# Nanobody design review: the DUF3168 domain-containing protein from Hyphomicrobiales

Target sequence: MSAPSHELVGLATARLRTYAPLTALIGANRVFLRVPDEERPPYVAMGEAVTRRSDVTCRRSTTVDLTVHAYSISSNSLQDVRAIADAVATALHDYPLALPTKRLVTLEHHGERVFYDVDGITGHAVVDFAAIIETP

Starting nanobody, numbered sequentially rather than by an antibody scheme: EVQLVESGGGLVQAGGSLRLSCAASGFTFSTANTYWYRQAPGKEREWVAAIDLGGNTYYADSVKGRFTISRDNSKNTVYLQMNSLKPEDTAVYYCNVDPFGAEHFGRSYWGQGTQVTVSS

Predicted starting complex, target first:
């Protein structure tokens, strides 16, 4: 039986890899669970999925905080990576992922941070989501 | 070791059908997202269809209504049924997996590919 965070990451990954507005920006098969060595932007990397306890009136309920990272190289602005982040947010916000052994109650985009990485040229977005997941 | 073996490719006339298979060893498809990609000569690889670890199916617009992805857990095999084939479907077809089991988590595996050729 998979952990709620694993099911969430799995289904979110498939959603992102098959979401046409995102793949139009970054190309096919460029959403990674583990980024290959020497991979060049643009791409999306699945980030941390942090489980929190929650108070519940039903059998089991878990809150999972999920981050998704976007990277793009642009000489002029962060506009490219903002567009990728917007596509990621749209793909997942309120999207009804059909988890295999759990029930997704909510999945909400909570915001993002956009900045240049330490190299000064790689645009980086961290897109935050919160999910409420019930185990039947 | 993880191995993916595609089969079922061949030469077919336009309007015909083929069924591709991706047989896996070293992991279980029920714990993985599985994708079909294709690559025609001189073109970039493109996504065709997917089935996620929950069994939900996804299709590129160019193949919706003609292709069906399915998974047979008893045979540890994923299929791509291709109907109403067009010359534009000519490509090498690749099976790709995102395993979510602990031993293989985050690794991406690809098969060798199988050629599909659709003649006019």
């Amino acid at each position: 039986m998979s952990a709620p965070s694993h099911e969430l990451v799995g289904l979110a990954t498939a959603r992102l890899r098959t979401y046409a507005p995102l793949t139009a920006l970054i190309g096919a098969n460029r959403v990674f669970l583990r980024v290959p060595d020497e991979e060049r932007p643009p791409y999306v990397a699945m980030g941390e999925a942090v489980t929190r306890r929650s108070d519940v009136t039903c059998r089991r309920s878990t809150t999972v905080d999920l981050t998704v990272h976007a990277y793009s190289i642009s000489s002029n602005s962060l506009q490219d990576v903002r567009a990728i982040a917007d596509a990621v947010a749209t793909a997942l916000h309120d999207y009804p992922l059909a988890l295999p052994t759990k029930r997704l109650v909510t999945l909400e985009h909570h915001g993002e941070r956009v900045f240049y990485d330490v190299d000064g040229i790689t645009g980086h977005a961290v897109v935050d989501f919160a999910a409420i997941i019930e185990t039947p | 070791e993880v191995q993916l073996v595609e089969s079922g490719g061949g030469l077919v006339q336009a309007g015909g059908s083929l069924r591709l298979s991706c047989a896996a060893s070293g992991f279980t498809f029920s714990t993985a997202n599985t994708y079909w990609y294709r690559q025609a000569p001189g073109k970039e690889r493109e996504w065709v269809a997917a089935i996620d670890l929950g069994g939900n199916t996804y299709y590129a617009d160019s193949v919706k209504g003609r292709f069906t992805i399915s998974r047979d857990n008893s045979k540890n095999t994923v299929y791509l049924q291709m109907n109403s084939l067009k010359p534009e479907d000519t490509a090498v077809y690749y099976c790709n997996v995102d395993p979510f089991g602990a031993e293989h988590f985050g690794r991406s595996y690809w098969g060798q590919g199988t050629q599909v050729t659709v003649s006019s």

None of these binders has been made or assayed, and every structure and outcome below is a prediction.

## CDR1, CDR2 and their neighbors

Round 1 applies N33R, L53P and Y58H to the starting design, the first incumbent, and the variant is predicted to bind far worse. The model cannot place it reliably on the target. In the incumbent, binder N33 hydrogen-bonds to the backbone of target G10, binder L53 rests against target G10, L11 and P100, and binder Y58 covers target A14 and T18. Arginine may be too long for so close an approach to a helix, and proline may distort CDR2, but no swap can be singled out.

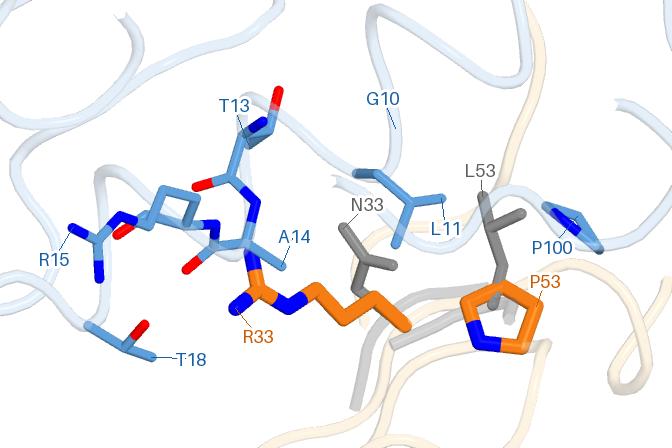
N33R and L53P are laid onto the incumbent's pose near target G10, L11 and P100, with old side chains in gray, new ones in orange and target residues in blue. The close-ups each come from a single predicted structure, whose polar contacts are dashed; the discussion ignores those that don't recur across predictions.

Round 2 combines L53D, N96R and F105L, which the calculation strongly disfavors. No dependable binding mode emerges. L53D puts a charge where leucine meets a nonpolar patch, and F105L shrinks the side chain lying against target L33. Binder N96 hydrogen-bonds to target R17, so an arginine there would bring like charges together. Any of these could contribute.

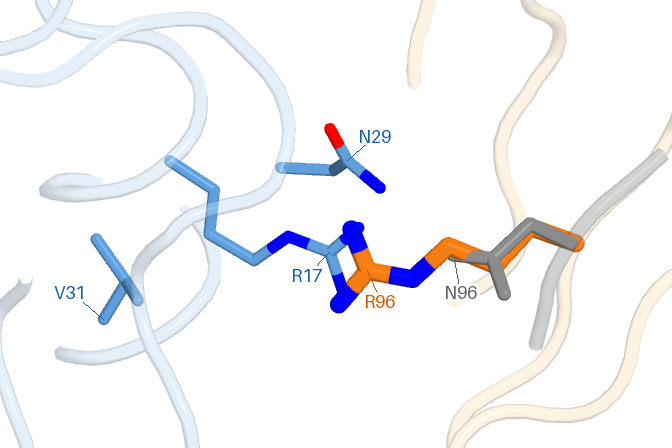
N96R is overlaid on the incumbent's pose beside target R17, N29 and V31.

In round 3, Y35L, L53T and G54N together are predicted to be severely damaging, and the complex is too uncertain to read. Binder Y35 normally lies against target R17, offering a flat face that leucine lacks. Threonine has less nonpolar reach than L53, and asparagine adds bulk where binder G54 only grazes target L11 and P100. Every variant so far changes L53, but always alongside other swaps.

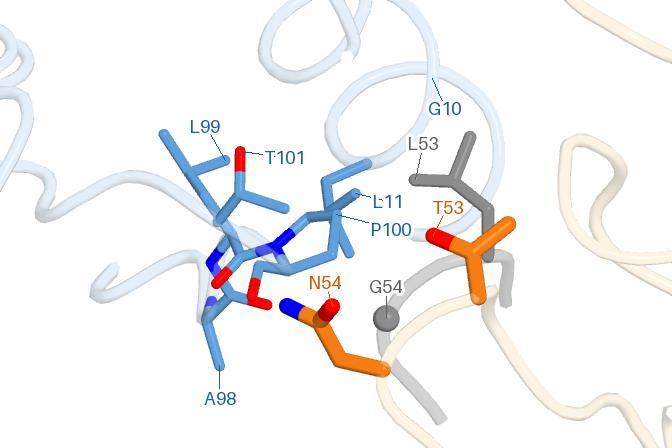
L53T and G54N are superimposed on the incumbent's pose near target G10, L11, A98 and P100.

Round 4 tests N33D alone, and the modelled interface deteriorates sharply. The nanobody no longer finds a convincing position. Aspartate is nearly the size of asparagine, but it is charged and cannot donate a side-chain hydrogen bond. A likely reading is that the backbone carbonyl of target G10 needs a compact donor opposite it.

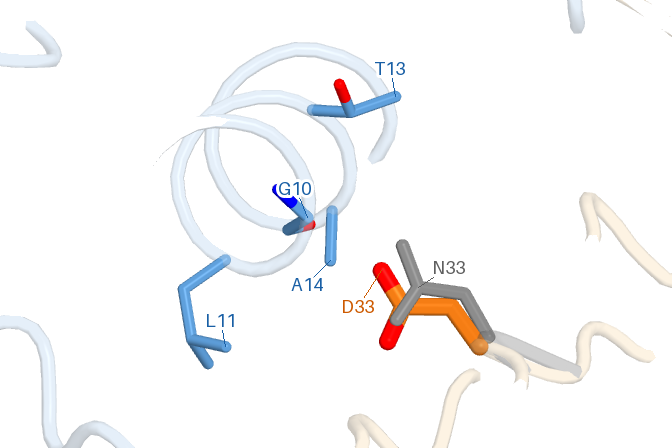
N33D is shown on the incumbent's pose with target G10, L11, T13 and A14.

Round 5 makes the single swap D52S, which is predicted to be very harmful. Again there is no trustworthy complex. Binder D52 sits against target L11 without a salt bridge, so its contacts do little to explain a loss this large. The aspartate may help hold CDR2 in shape.

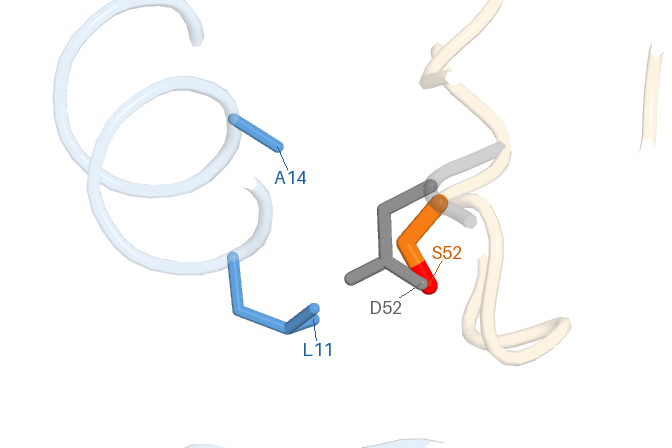
D52S is placed on the incumbent's pose next to target L11 and A14.

Round 6 brings N33Y, G54D and F100Y, and binding is expected to be much worse. The variant's placement remains unresolved. A bulky ring replaces the small amide facing target G10, and a charge appears near target L11 and P100. Binder F100 also gains a hydroxyl at its nonpolar contact with target V9, G10 and L33. The N33 swap is a reasonable suspect after round 4, though it is not isolated here.

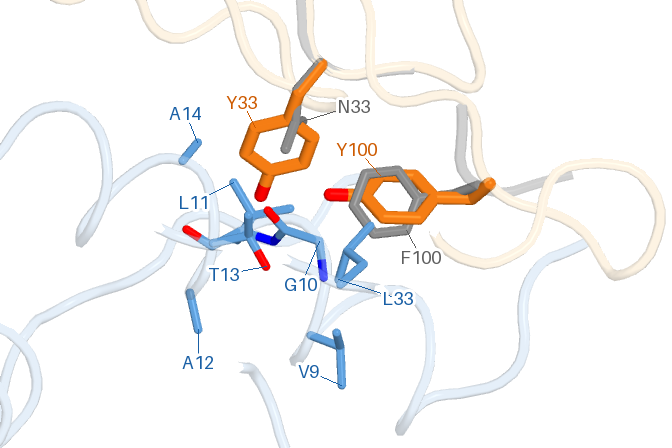
F100Y and N33Y are laid onto the incumbent's pose around target V9, G10, A14 and L33.

## The CDR2 and CDR3 loops

Round 7 pairs N56R with D98E, and the variant is predicted to bind worse. Binder N56 gives up its hydrogen bond to the backbone of target A98. The arginine instead packs against target Y95 and hydrogen-bonds to both that residue and the backbone of target P96. Binder E98 keeps the salt bridge to target R17 and reaches target L33, while binder F105 picks up target H6.

These added contacts do not account for the decline. Longer side chains lose more freedom on binding, which may outweigh what they gain, but the two swaps cannot be separated.

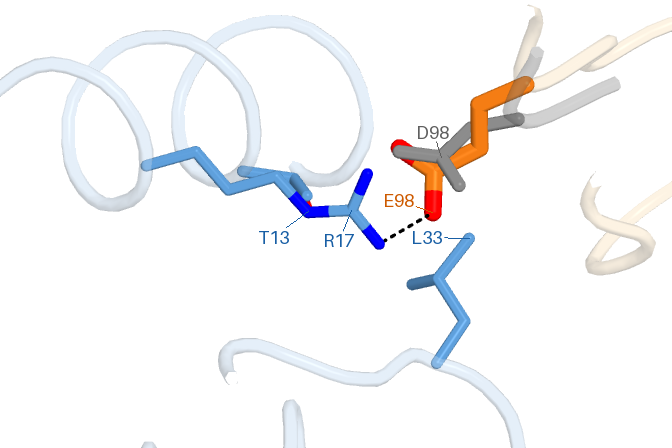
D98E appears with target T13, R17 and L33.

With G55A and G101D in round 8, the modelled interface improves. Neither position holds a lasting contact with the target before or after, so direct contacts offer no explanation. Replacing glycine restricts a backbone, and one or both loops may settle more readily into the bound shape. Both swaps are carried forward in the new incumbent.

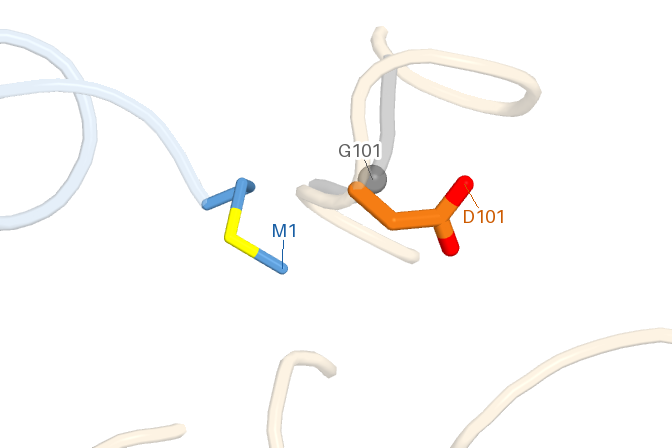
G101D is shown with target M1.

## Side chains along the target helix

Round 9 introduces Y35W, a swap predicted to be highly damaging. Tryptophan keeps the tyrosine's contacts with target A14 and R17 and extends to target T18. Binder Y58 gains target A14, and the backbone of binder F100 forms a hydrogen bond to target H6. Nothing in these gains explains the loss. The larger ring may fit awkwardly between the nanobody and the helix.

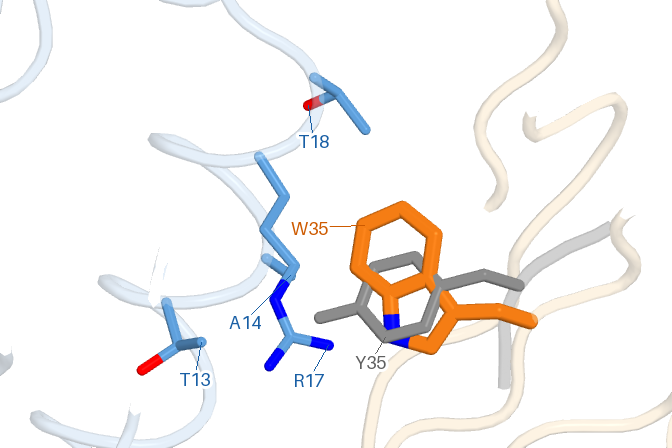
Y35W is drawn beside target T13, A14, R17 and T18.

Round 10 joins D52E, Y58D and F100L, and the calculation disfavors the set by a wide margin. Binder E52 retains target L11 and adds A14, but D58 only brushes target T18, which the tyrosine had covered. Binder L100 keeps target G10 while losing V9 and L33, and binder L53 also slips off target G10. Thinner nonpolar packing along the helix is a plausible cause, although no single swap can be blamed.

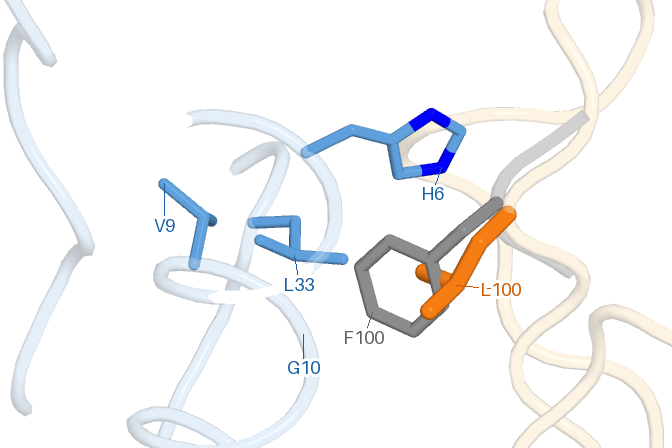
F100L is shown among target H6, V9, G10 and L33.

The round 11 swaps, D52Y, G54D and F105Y, are predicted to be very harmful. The model offers no credible docking. Tyrosine is much larger than the aspartate against target L11, and binder D54 brings charge to a spot that just skims target L11, A98 and P100. F105Y adds a hydroxyl to the ring resting on target H6. Since round 5 shows that position 52 is sensitive, the other two swaps remain unjudged.

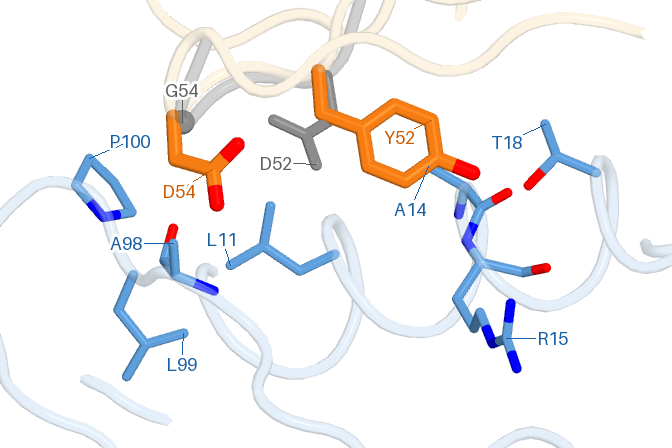
D52Y and G54D are overlaid on the incumbent's pose near target L11, A14, A98 and P100.

## CDR1 and CDR3 at the margins of the interface

Round 12 tries F29L, which is predicted to be helpful. Neither side chain engages the target consistently, but binder Y58 gains a contact with target A14. Position 29 commonly packs inward beneath CDR1, so leucine may adjust how the nanobody presents its loops. This variant becomes the incumbent.

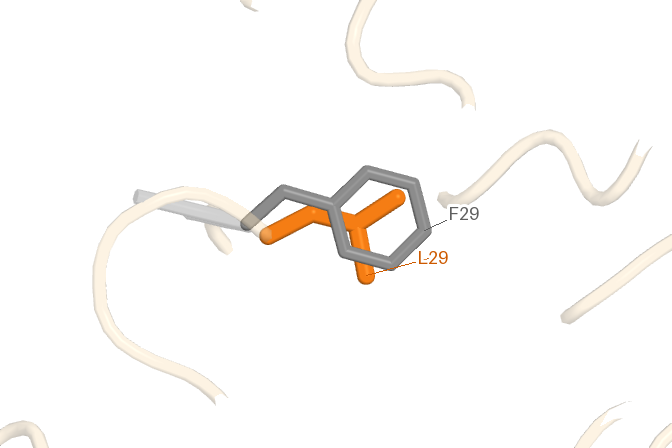
F29L is shown with no target residue close enough to be drawn.

Round 13 changes CDR3 with P99I, A102Q and R107E, and the result is favored by the calculation. Binder positions 99 and 102 make no steady target contact before or after. Binder E107 comes lightly against target R34, where replacing a positive charge with a negative one could help, though no salt bridge is seen.

Elsewhere, binder Y37 recovers a hydrogen bond to target R17 that the starting design had. Binder D98 gains packing against target L33, and binder F105 against target H6. This suggests a better-seated CDR3, without showing which swap is responsible. All three enter the incumbent.

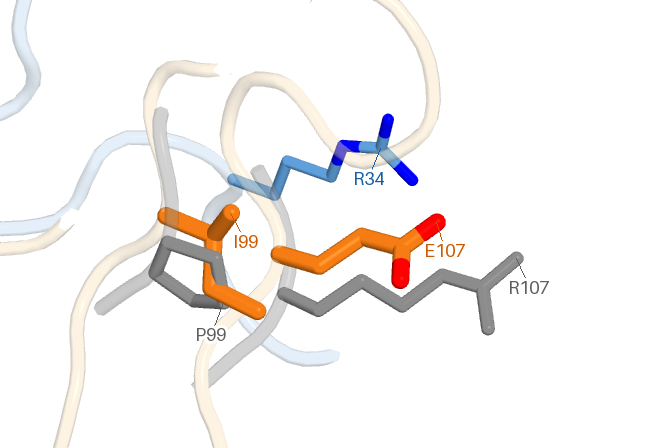
R107E and P99I are drawn with target R34.

## Around target A14, R17 and T18

In round 14, Y58G and D98H make the modelled interface deteriorate drastically. Glycine gives up the packing on target A14 and T18. Histidine loses both the salt bridge to target R17 and the contact with target L33. The nanobody shifts, breaking the hydrogen bond from binder Y37 to target R17 and pulling binder F105 off target V9. The result fits an anchoring role for the salt bridge, but the missing tyrosine could matter too.

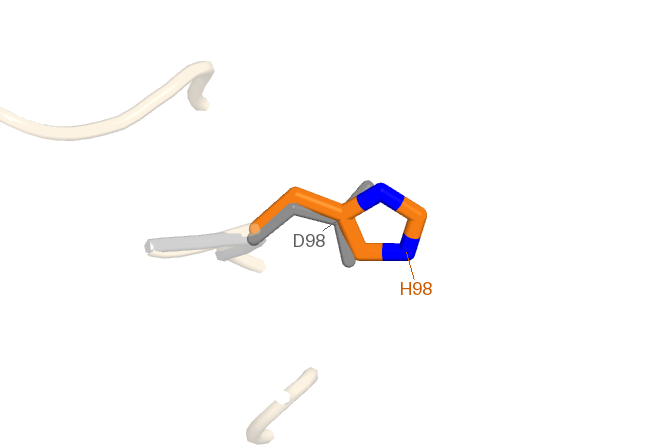
D98H is shown with the old binder laid onto the new pose and no target residue near enough to be drawn.

Round 15 tests Y35F, which is predicted to be tolerated, with binding about unchanged. Phenylalanine stays against target R17 and lets go of A14. The hydroxyl therefore seems dispensable, and the contrast with tryptophan suggests that ring size matters more. The incumbent keeps Y35.

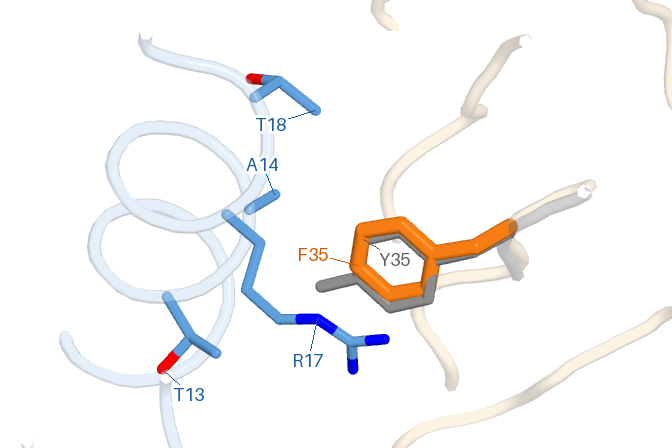
Y35F is seen alongside target T13, A14, R17 and T18.

Round 16 makes the swap Y58M, and it is predicted to be harmless but no better. Methionine keeps the contact with target T18 and drops the one with A14. A sizeable nonpolar side chain appears to be enough here, even without a ring. Histidine, aspartate and glycine appear only in combinations, so their own costs are unknown. The incumbent keeps Y58.

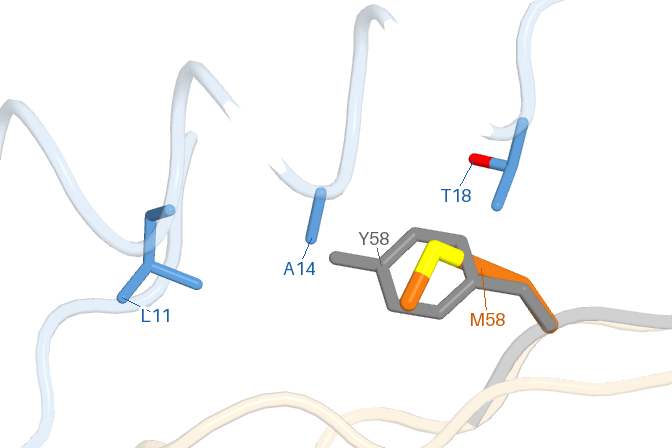
Y58M is displayed with target L11, A14 and T18.

## The interface as a whole

The best design is the incumbent from round 13, carrying F29L, G55A, P99I, G101D, A102Q and R107E. It is predicted to bind far better than the starting design, and its interface is modelled with confidence.

Its sequence is: EVQLVESGGGLVQAGGSLRLSCAASGFTLSTANTYWYRQAPGKEREWVAAIDLGANTYYADSVKGRFTISRDNSKNTVYLQMNSLKPEDTAVYYCNVDIFDQEHFGESYWGQGTQVTVSS

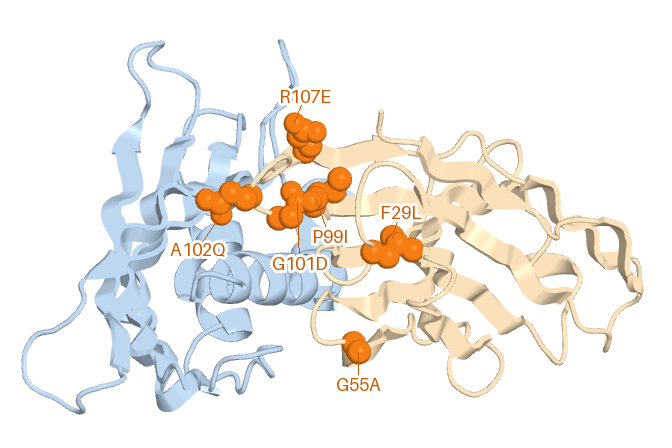
The whole final complex has the target in pale blue and the binder in pale orange, with side chains that differ from the start as orange spheres.

The predictions favor a binder that follows the target helix from H6 to T18 and gives target R17 both polar partners and an aromatic face. Binder D98 supplies the salt bridge, Y37 and N96 supply hydrogen bonds, and position 35 supplies the ring, as either tyrosine or phenylalanine. Short side chains serve in the middle of the site, with binder N33 bonding to the backbone of target G10 and binder D52 against target L11. Nearby, binder N56 bonds to the backbone of target A98.

Nonpolar packing completes the favored interface. Binder L53 covers target G10, L11 and P100, while binder F100 and F105 span target H6, V9, G10 and L33, and the F105 backbone bonds to target R34. Target T18 takes binder W47 and either tyrosine or methionine at position 58. Binder Y37 and W110 meet the target loop at A28 and N29.

The clearest swaps to avoid are N33D, D52S and Y35W, each strongly disfavored alone. Combinations that change L53, shrink F100, remove the acid at 98 or put arginine at 96 also fare badly, though the evidence against each swap is weaker. The calculation favors keeping the contacting side chains and tuning the loop positions around them, where all the predicted gains arise.